Substitutions in a nanobody against a DUF4365 protein

The target is a DUF4365 domain-containing protein from Lactobacillales.

Target sequence: MKTKLTKQLESTLYQYCLEQGAYVVEEVAMPADKGIVDTLSYQQLPDGQIEWRCYELKVTKADFHSKAKLSFIGHYNYFVLPQQLYLEVQSEIPDHIGVLIYRAFDQRALELAPQPLRTSGFLTVAKKAQRQDLQVEQTPLISHFITSLFVRSIKPSV

Starting nanobody, numbered sequentially along the chain: QVQLVESGGGSVQAGGSLRLSCAASGQTSTIRIFGWFRQAPGKEREGVAALFRSNGATYYADSVKGRFTVSLDNAKNTVYLQMNSLKPEDTALYYCAARAIFRDSSGNLIQRAYWGQGTQVTVSA

Computed backbone of the complex, before any changes:
């Protein structure tokens, strides 16, 4: 069962990706048994090329240090962390892996907002990912992504 | 709200051709991707073809590549699947699907899939 904080990060990331004009799916198995990506985004670039981004969500230090395989196969790959966790683990993050940090909105600000806020917080870029070559073949990745895009339920907003 | 209605299914002998149509209605401007899926009895639903509306890019399952062609008539909001060189293995219920992105009344972006009812394709040896 996912924690409340994990759900808040997931929902916030989902909106973050959609606001960038990307297509997004969660918990996608990679081709060739390359693991499961927590969130995978697909974006068509103006020149017709496809940009793949992989996001791995970690909410505790124990989770961050777990031995679970991380599927950083995309052109850009990010950890998504609560701000406090980032402060604790930032020196352990490889140079090429980016970081988005989650900050919750203050409860008072949520109550005073002129419209209901769509998410419980927001993401900021603490570290930009460096581009790499795609680590899997694109054709099977597209196939897995399209299947997941159509057969998964729509994620409710938080 | 998007509705999808397939047509064009039927029976054909191996080597024959069929063209499936999928008419979209409702808030069709929200549709970003059209897809064709199929499901044979006792098997999982599988993706056959997809078309990205933004640039017309198409993708095909390996089992149908070179034989099937997906296309879109934007004026009619109708996506087609031209199926050539049909094989008995292509026998299935074929579904049209659309992936839409839109803002709900709260301003959240929503991704939503819509499905047609399916149209039967039967290929006899």
């Amino acid at each position: 069962m996912k924690t409340k904080l994990t759900k808040q990060l997931e929902s916030t990331l989902y909106q973050y990706c959609l606001e960038q004009g990307a297509y997004v799916v969660e918990e996608v198995a990679m081709p060739a048994d390359k693991g499961i990506v927590d969130t995978l985004s697909y974006q068509q670039l103006p020149d017709g090329q496809i940009e793949w981004r992989c996001y791995e969500l970690k909410v505790t230090k124990a989770d961050f240090h777990s031995k679970a395989k991380l599927s950083f196969i995309g052109h850009y790959n990010y950890f998504v962390l609560p701000q406090q966790l980032y402060l604790e683990v930032q020196s352990e993050i490889p140079d090429h892996i980016g970081v988005l940090i989650y900050r919750a909105f203050d409860q008072r600000a949520l109550e005073l907002a002129p419209q209901p806020l769509r998410t419980s917080g927001f993401l900021t870029v603490a570290k930009k990912a460096q581009r790499q070559d795609l680590q899997v073949e694109q054709t099977p990745l597209i196939s897995h992504f399209i299947t997941s895009l159509f057969v998964r339920s729509i994620k409710p907003s938080v | 709200q998007v509705q999808l209605v397939e047509s064009g299914g039927g029976s054909v002998q191996a080597g024959g051709s069929l063209r499936l149509s999928c008419a979209a209605s409702g808030q069709t401007s929200t549709i970003r991707i059209f897809g064709w899926f199929r499901q044979a009895p006792g098997k999982e639903r599988e993706g056959v073809a997809a078309l990205f509306r933004s640039n017309g890019a198409t993708y095909y399952a390996d089992s149908v590549k070179g034989r099937f062609t997906v296309s879109l008539d934007n004026a009619k909001n109708t996506v087609y699947l031209q199926m050539n060189s049909l094989k008995p293995e292509d026998t299935a219920l074929y579904y049209c699907a659309a992936r839409a992105i839109f803002r709900d009344s709260s301003g959240n972006l929503i991704q939503r899939a819509y499905w047609g009812q399916g149209t039967q394709v039967t290929v006899s040896a």

Every structure and binding effect described here is computed, not measured.

What follows from Y59W and A113M, given that the nanobody's Tyr59 (CDR2) rests on target Ile142 and Ile146, and its Ala113 (CDR3) grazes target Phe150?

Prediction: The mutant is inferior by the score. Trp59 meets target Ser143 and Ile146, and Met113 meets Phe150 and Ser153. Nanobody Ile101 and Gln111 both lose contacts, so the added bulk may disturb CDR3.

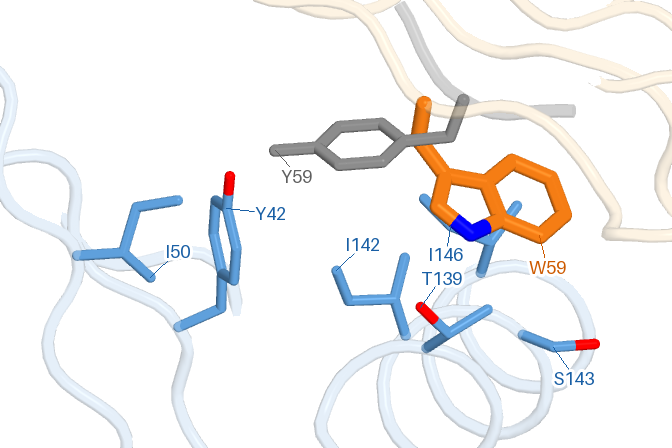
Y59W, with the old side chain gray, the new one orange, and target residues including Ile142, Ser143 and Ile146 blue. In every panel, a dashed line is a polar contact in that particular model; some don't hold up in repeat predictions, and the text doesn't count them.

In CDR3, Ala97 touches target Phe150, Arg103 forms a salt bridge with target Glu19, and Leu109 makes a backbone hydrogen bond to target Gln15. How do A97V, R103Y and L109P fare?

Prediction: They are predicted to diminish binding. Val97 keeps its contact, but tyrosine has no charge and proline no backbone NH. The salt bridge and hydrogen bond both disappear, which plausibly explains the loss.

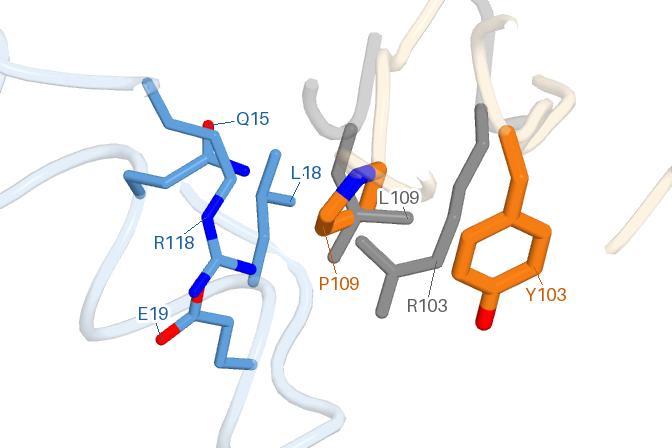
L109P and R103Y with target Gln15, Leu18, Glu19 and Arg118.

What do R32G and F52S do, when Arg32 (CDR1) leans on target Tyr23, and Phe52 (CDR2) on target Tyr23, Tyr42 and Ile146?

Prediction: This mutant is predicted to bind worse. The Gly32 backbone hydrogen-bonds to target Tyr23, and Ser52 to target Gln44, but these bonds probably cannot replace the lost aromatic packing.

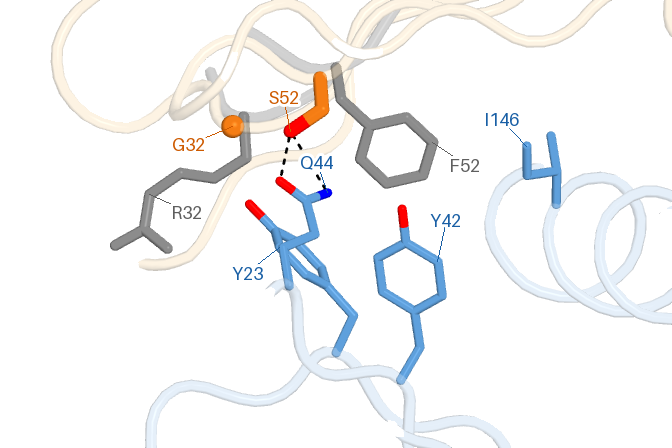
F52S and R32G with target Tyr23, Tyr42, Gln44 and Ile146.

Ala57 (CDR2) brushes target Gln44, while Arg99 (CDR3) lies against target Leu149 and Phe150 and hydrogen-bonds to the Leu149 backbone. What comes of A57S and R99K?

Prediction: A large predicted gain makes this mutant the parent sequence. Both positions keep their contacts, and nanobody Gln111 adds packing against target Val24. The slimmer lysine may fit more easily, but the contacts hardly explain so large a change, and neither substitution can be credited alone.

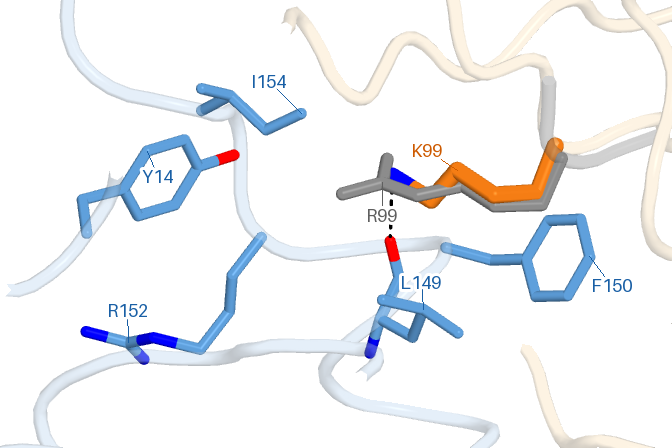
R99K with target residues including Leu149 and Phe150.

What is the effect of S57G, A97G and R103Y, where the nanobody's Ser57 skims target Gln44, its Ala97 contacts target Phe150, and its Arg103 pairs with target Glu19?

Prediction: They are predicted to destabilize the complex greatly. Gly57 has no steady contact, Gly97 scarcely reaches Phe150, and Tyr103 rests on target Arg118. Losing the salt bridge and some packing may outweigh any relief of repulsion from Arg118.

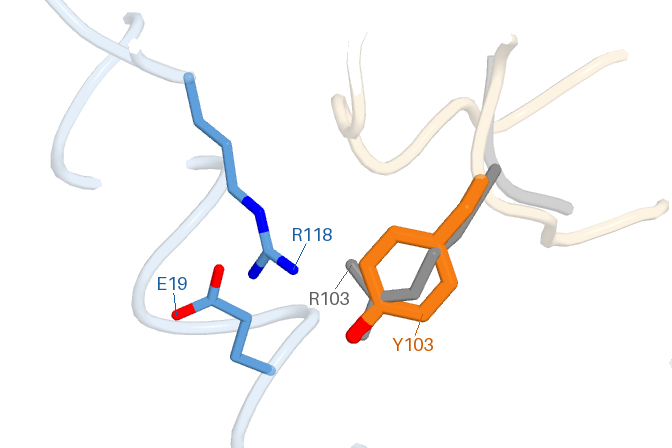
R103Y with target Glu19 and Arg118.

Asn55 (CDR2) just reaches target Gln44, while CDR3's Ala97 and Ile101 sit on target Phe150 and Tyr23, respectively. How about N55L, A97F and I101V?

Prediction: The mutant is far inferior by the score, and the nanobody shifts on the target. Leu55 meets target Gln44, Gly48 and Ile50, Val101 moves to Leu18, and Phe97 only grazes Leu149. There may be no room for a ring at position 97.

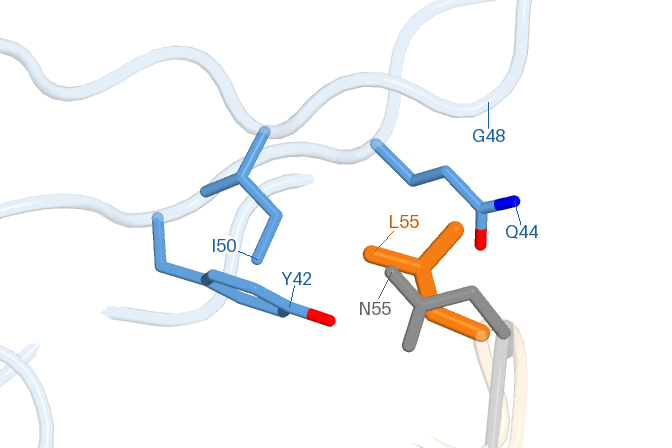
N55L, with the old binder laid onto the new pose, near target Tyr42, Gln44, Gly48 and Ile50.

What happens with N55D and S106R, when Asn55 lightly touches target Gln44, and Ser106 (CDR3) skims target Pro116 and Arg118?

Prediction: Predicted binding is essentially unchanged, and the parent sequence stays. Asp55 hydrogen-bonds to Gln44, while Arg106 remains in marginal contact. Both positions seem peripheral enough to tolerate a charge.

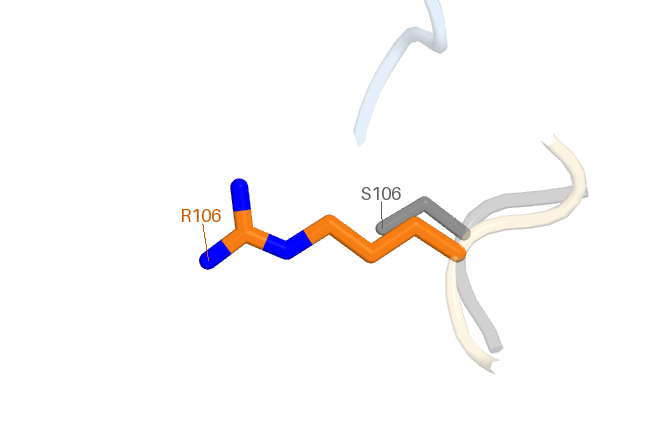
S106R, with no target residue close enough to draw.

In CDR1, Ile33 spans target Tyr23 and Phe150, and Phe34 brushes Phe150. Nanobody Ser106 sits at the rim by target Pro116. What results from I33G, F34Q and S106F?

Prediction: The predicted loss is large. Phe106 settles on Pro116, but Gly33 and Gln34 hardly touch Phe150, and nanobody Ile101 leaves Tyr23. Reduced hydrophobic cover over the two target rings is a likely contributor.

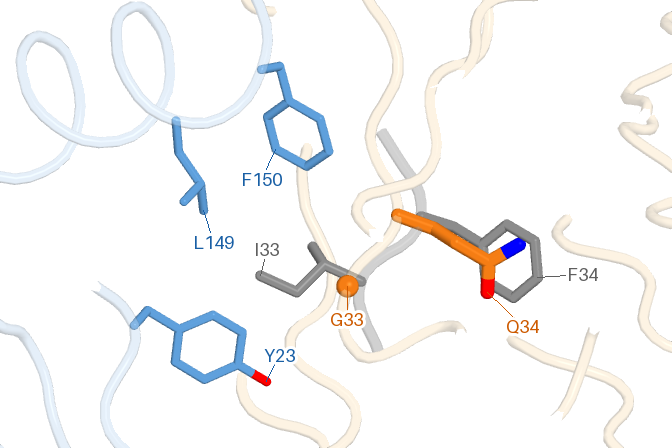
I33G and F34Q with target Tyr23, Leu149 and Phe150.

The nanobody's Asn55 grazes target Gln44, its Tyr59 hydrogen-bonds to target Tyr42 and covers Ile142 and Ile146, and its Leu109 lies on target Leu18 and Glu19. How do N55Y, Y59I and L109F compare?

Prediction: The mutant is predicted to bind far worse. Tyr55 rests on target Gln44 and Pro46, Phe109 keeps leucine's contacts, and Ile59 keeps the packing but not the hydrogen bond. That loss may matter, as may the broken bond from nanobody Gly107 to target Arg118.

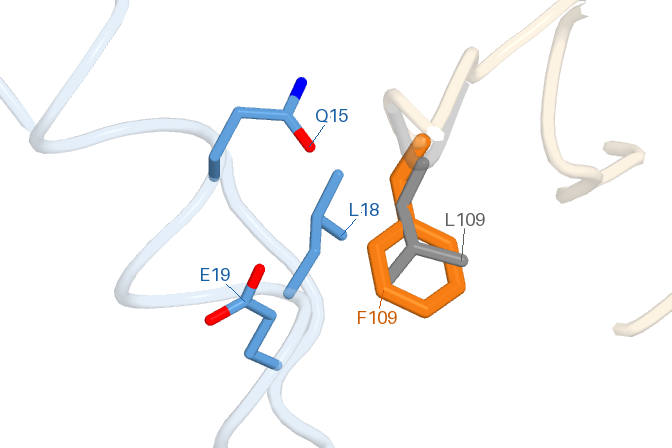
L109F with target Gln15, Leu18 and Glu19.

What if the rim substitutions N55D and S106R come with K99L, replacing a lysine that contacts target Phe150 and Leu149 and hydrogen-bonds to the latter's backbone?

Prediction: This mutant is superior by the score and becomes the parent sequence. Leu99 gives up the hydrogen bond but touches target Tyr23 as well as Leu149 and Phe150, and nanobody Gln111 gains a hydrogen bond to target Ser153. Asp55 and Arg106 make only faint contacts and had little effect as a pair, so leucine probably supplies the gain by suiting this hydrophobic patch.

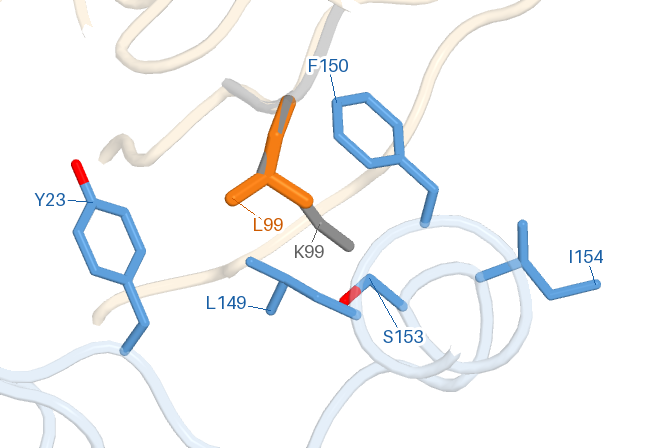
K99L with target residues including Tyr23, Leu149 and Phe150.

In CDR3, Arg112 skims target Ser153 and Ile154, and Ala113 now rests on target Phe150. What do R112S and A113V bring?

Prediction: The mutant is about level by the score and is not kept. Ser112 has no lasting contact, while Val113 adds Ser153. Contacts lost by nanobody Phe37 and Gln111 may offset that addition.

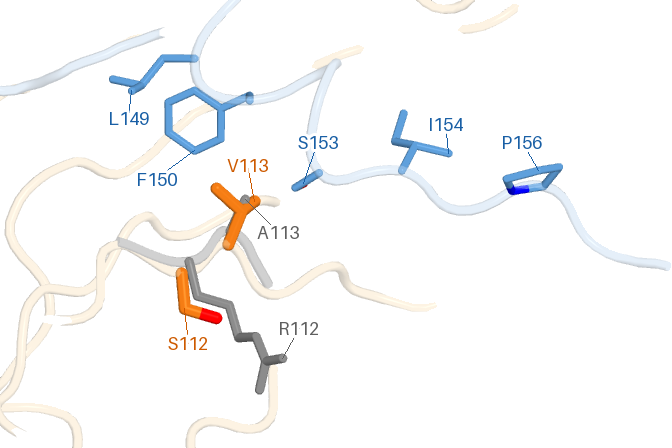
A113V and R112S with target residues including Phe150, Ser153 and Ile154.

How does the complex respond to A50F and L99S, when Ala50 (CDR2) touches target Ile146, and Leu99 spans target Tyr23, Leu149 and Phe150?

Prediction: The pair is predicted to destabilize it. Phe50 reaches both Ile146 and Phe150, but Ser99 retains only Phe150. A small polar residue probably leaves the patch underfilled, though the new ring could also crowd it.

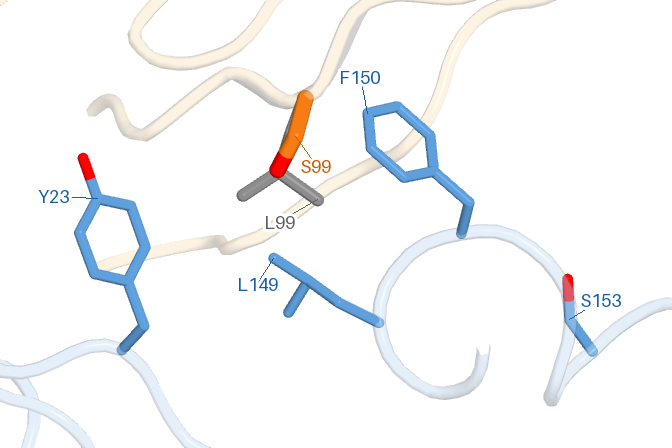
L99S with target Tyr23, Leu149, Phe150 and Ser153.

Nanobody Ile33 and Leu99 share target Tyr23 and Phe150, and Leu109 engages target Gln15, Leu18 and Glu19. What about I33Q, L99Y and L109S?

Prediction: They are predicted to diminish binding sharply. The nanobody cannot be placed reliably, so its new contacts are unknown. Replacing three aliphatic side chains at once may remove too much hydrophobic fit.

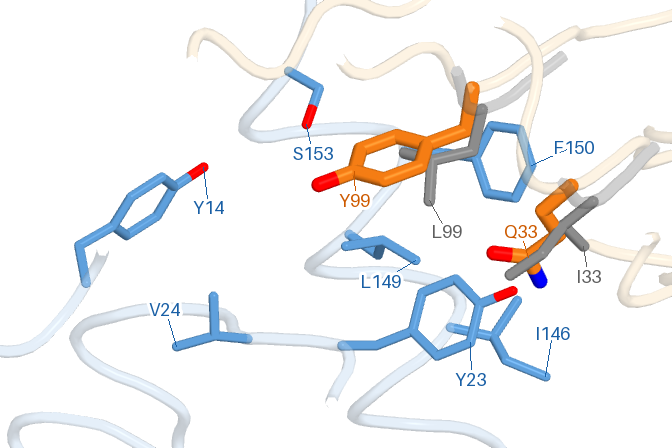
L99Y and I33Q with target residues including Tyr23, Leu149 and Phe150.

What follows from I33N, A98V and R106F, where Ile33 covers target Tyr23 and Phe150, Ala98 (CDR3) grazes Phe150, and Arg106 brushes target loops around Arg118 and Ser157?

Prediction: The result is a predicted loss. Asn33 keeps both contacts and hydrogen-bonds to Tyr23, Val98 stays marginal, and Phe106 meets target Pro116. The contacts do not explain the decline, although burying a polar amide may be costly.

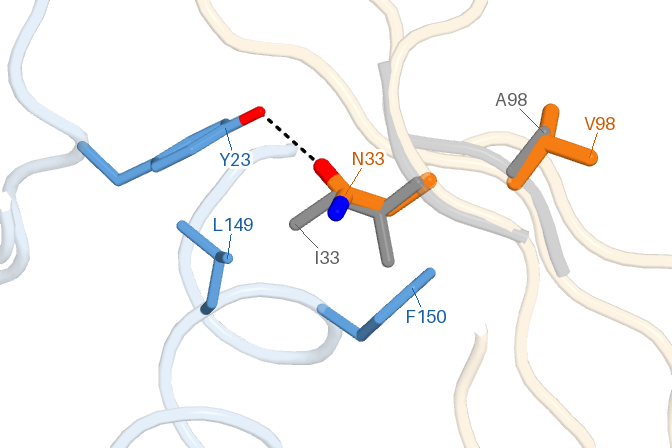
I33N and A98V with target Tyr23, Leu149 and Phe150.

Nanobody Leu99 sits on target Tyr23, Leu149 and Phe150, and Leu109 on target Leu18 and Glu19. How do L99N and L109F fare?

Prediction: The mutant is predicted to bind worse. Phe109 preserves its contacts, but Asn99 and nanobody Ile101 both lose Tyr23, again suggesting that this ring benefits from nonpolar cover.

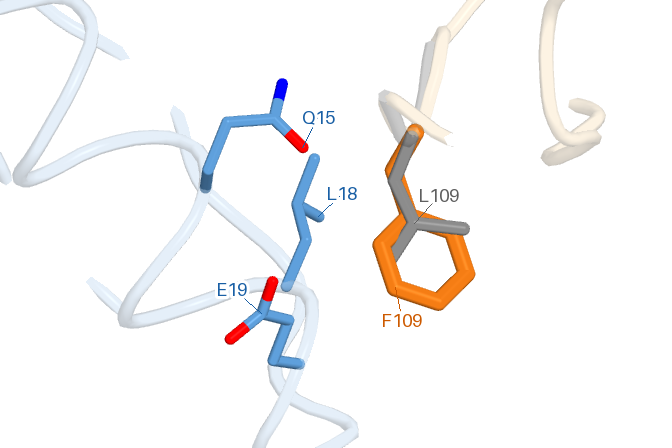
L109F beside target Gln15, Leu18 and Glu19.

The best design carries N55D, A57S, R99L and S106R. It is far superior to the start by the score, and its interface is predicted with confidence.

Final sequence: QVQLVESGGGSVQAGGSLRLSCAASGQTSTIRIFGWFRQAPGKEREGVAALFRSDGSTYYADSVKGRFTVSLDNAKNTVYLQMNSLKPEDTALYYCAALAIFRDSRGNLIQRAYWGQGTQVTVSA

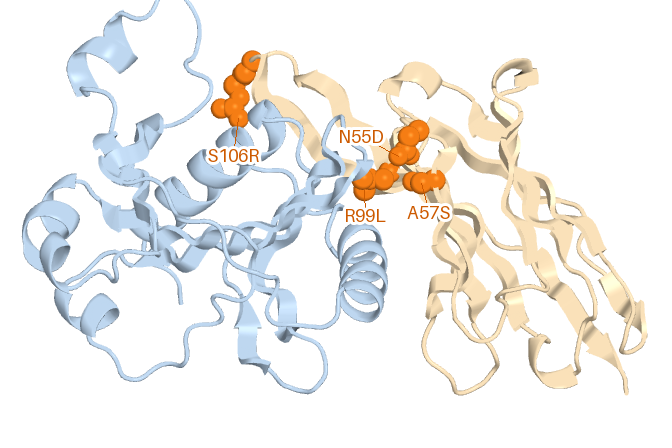
The final complex, with the target pale blue, the nanobody pale orange, and side chains that differ from the start as orange spheres.

The predictions favor a binder that covers target Tyr23, Ile146, Leu149 and Phe150 with nonpolar side chains: aliphatic Ile33, Leu99 and Ile101, aromatic Phe37, Phe52, Tyr59 and Trp115, and small Ala50 and Ala97. Around this core, they favor a positive residue at 103 for target Glu19, leucine at 109 with its backbone bonded to target Gln15, and hydrogen bonds from Ser54 and Gln111. Binder positions 55 and 106 tolerate charge. Because the substitutions come in groups, individual blame is uncertain, but the predictions argue against glycine or polar residues at 33, small polar residues at 52 and 99, added bulk at 50 and 97, and loss of the salt bridge.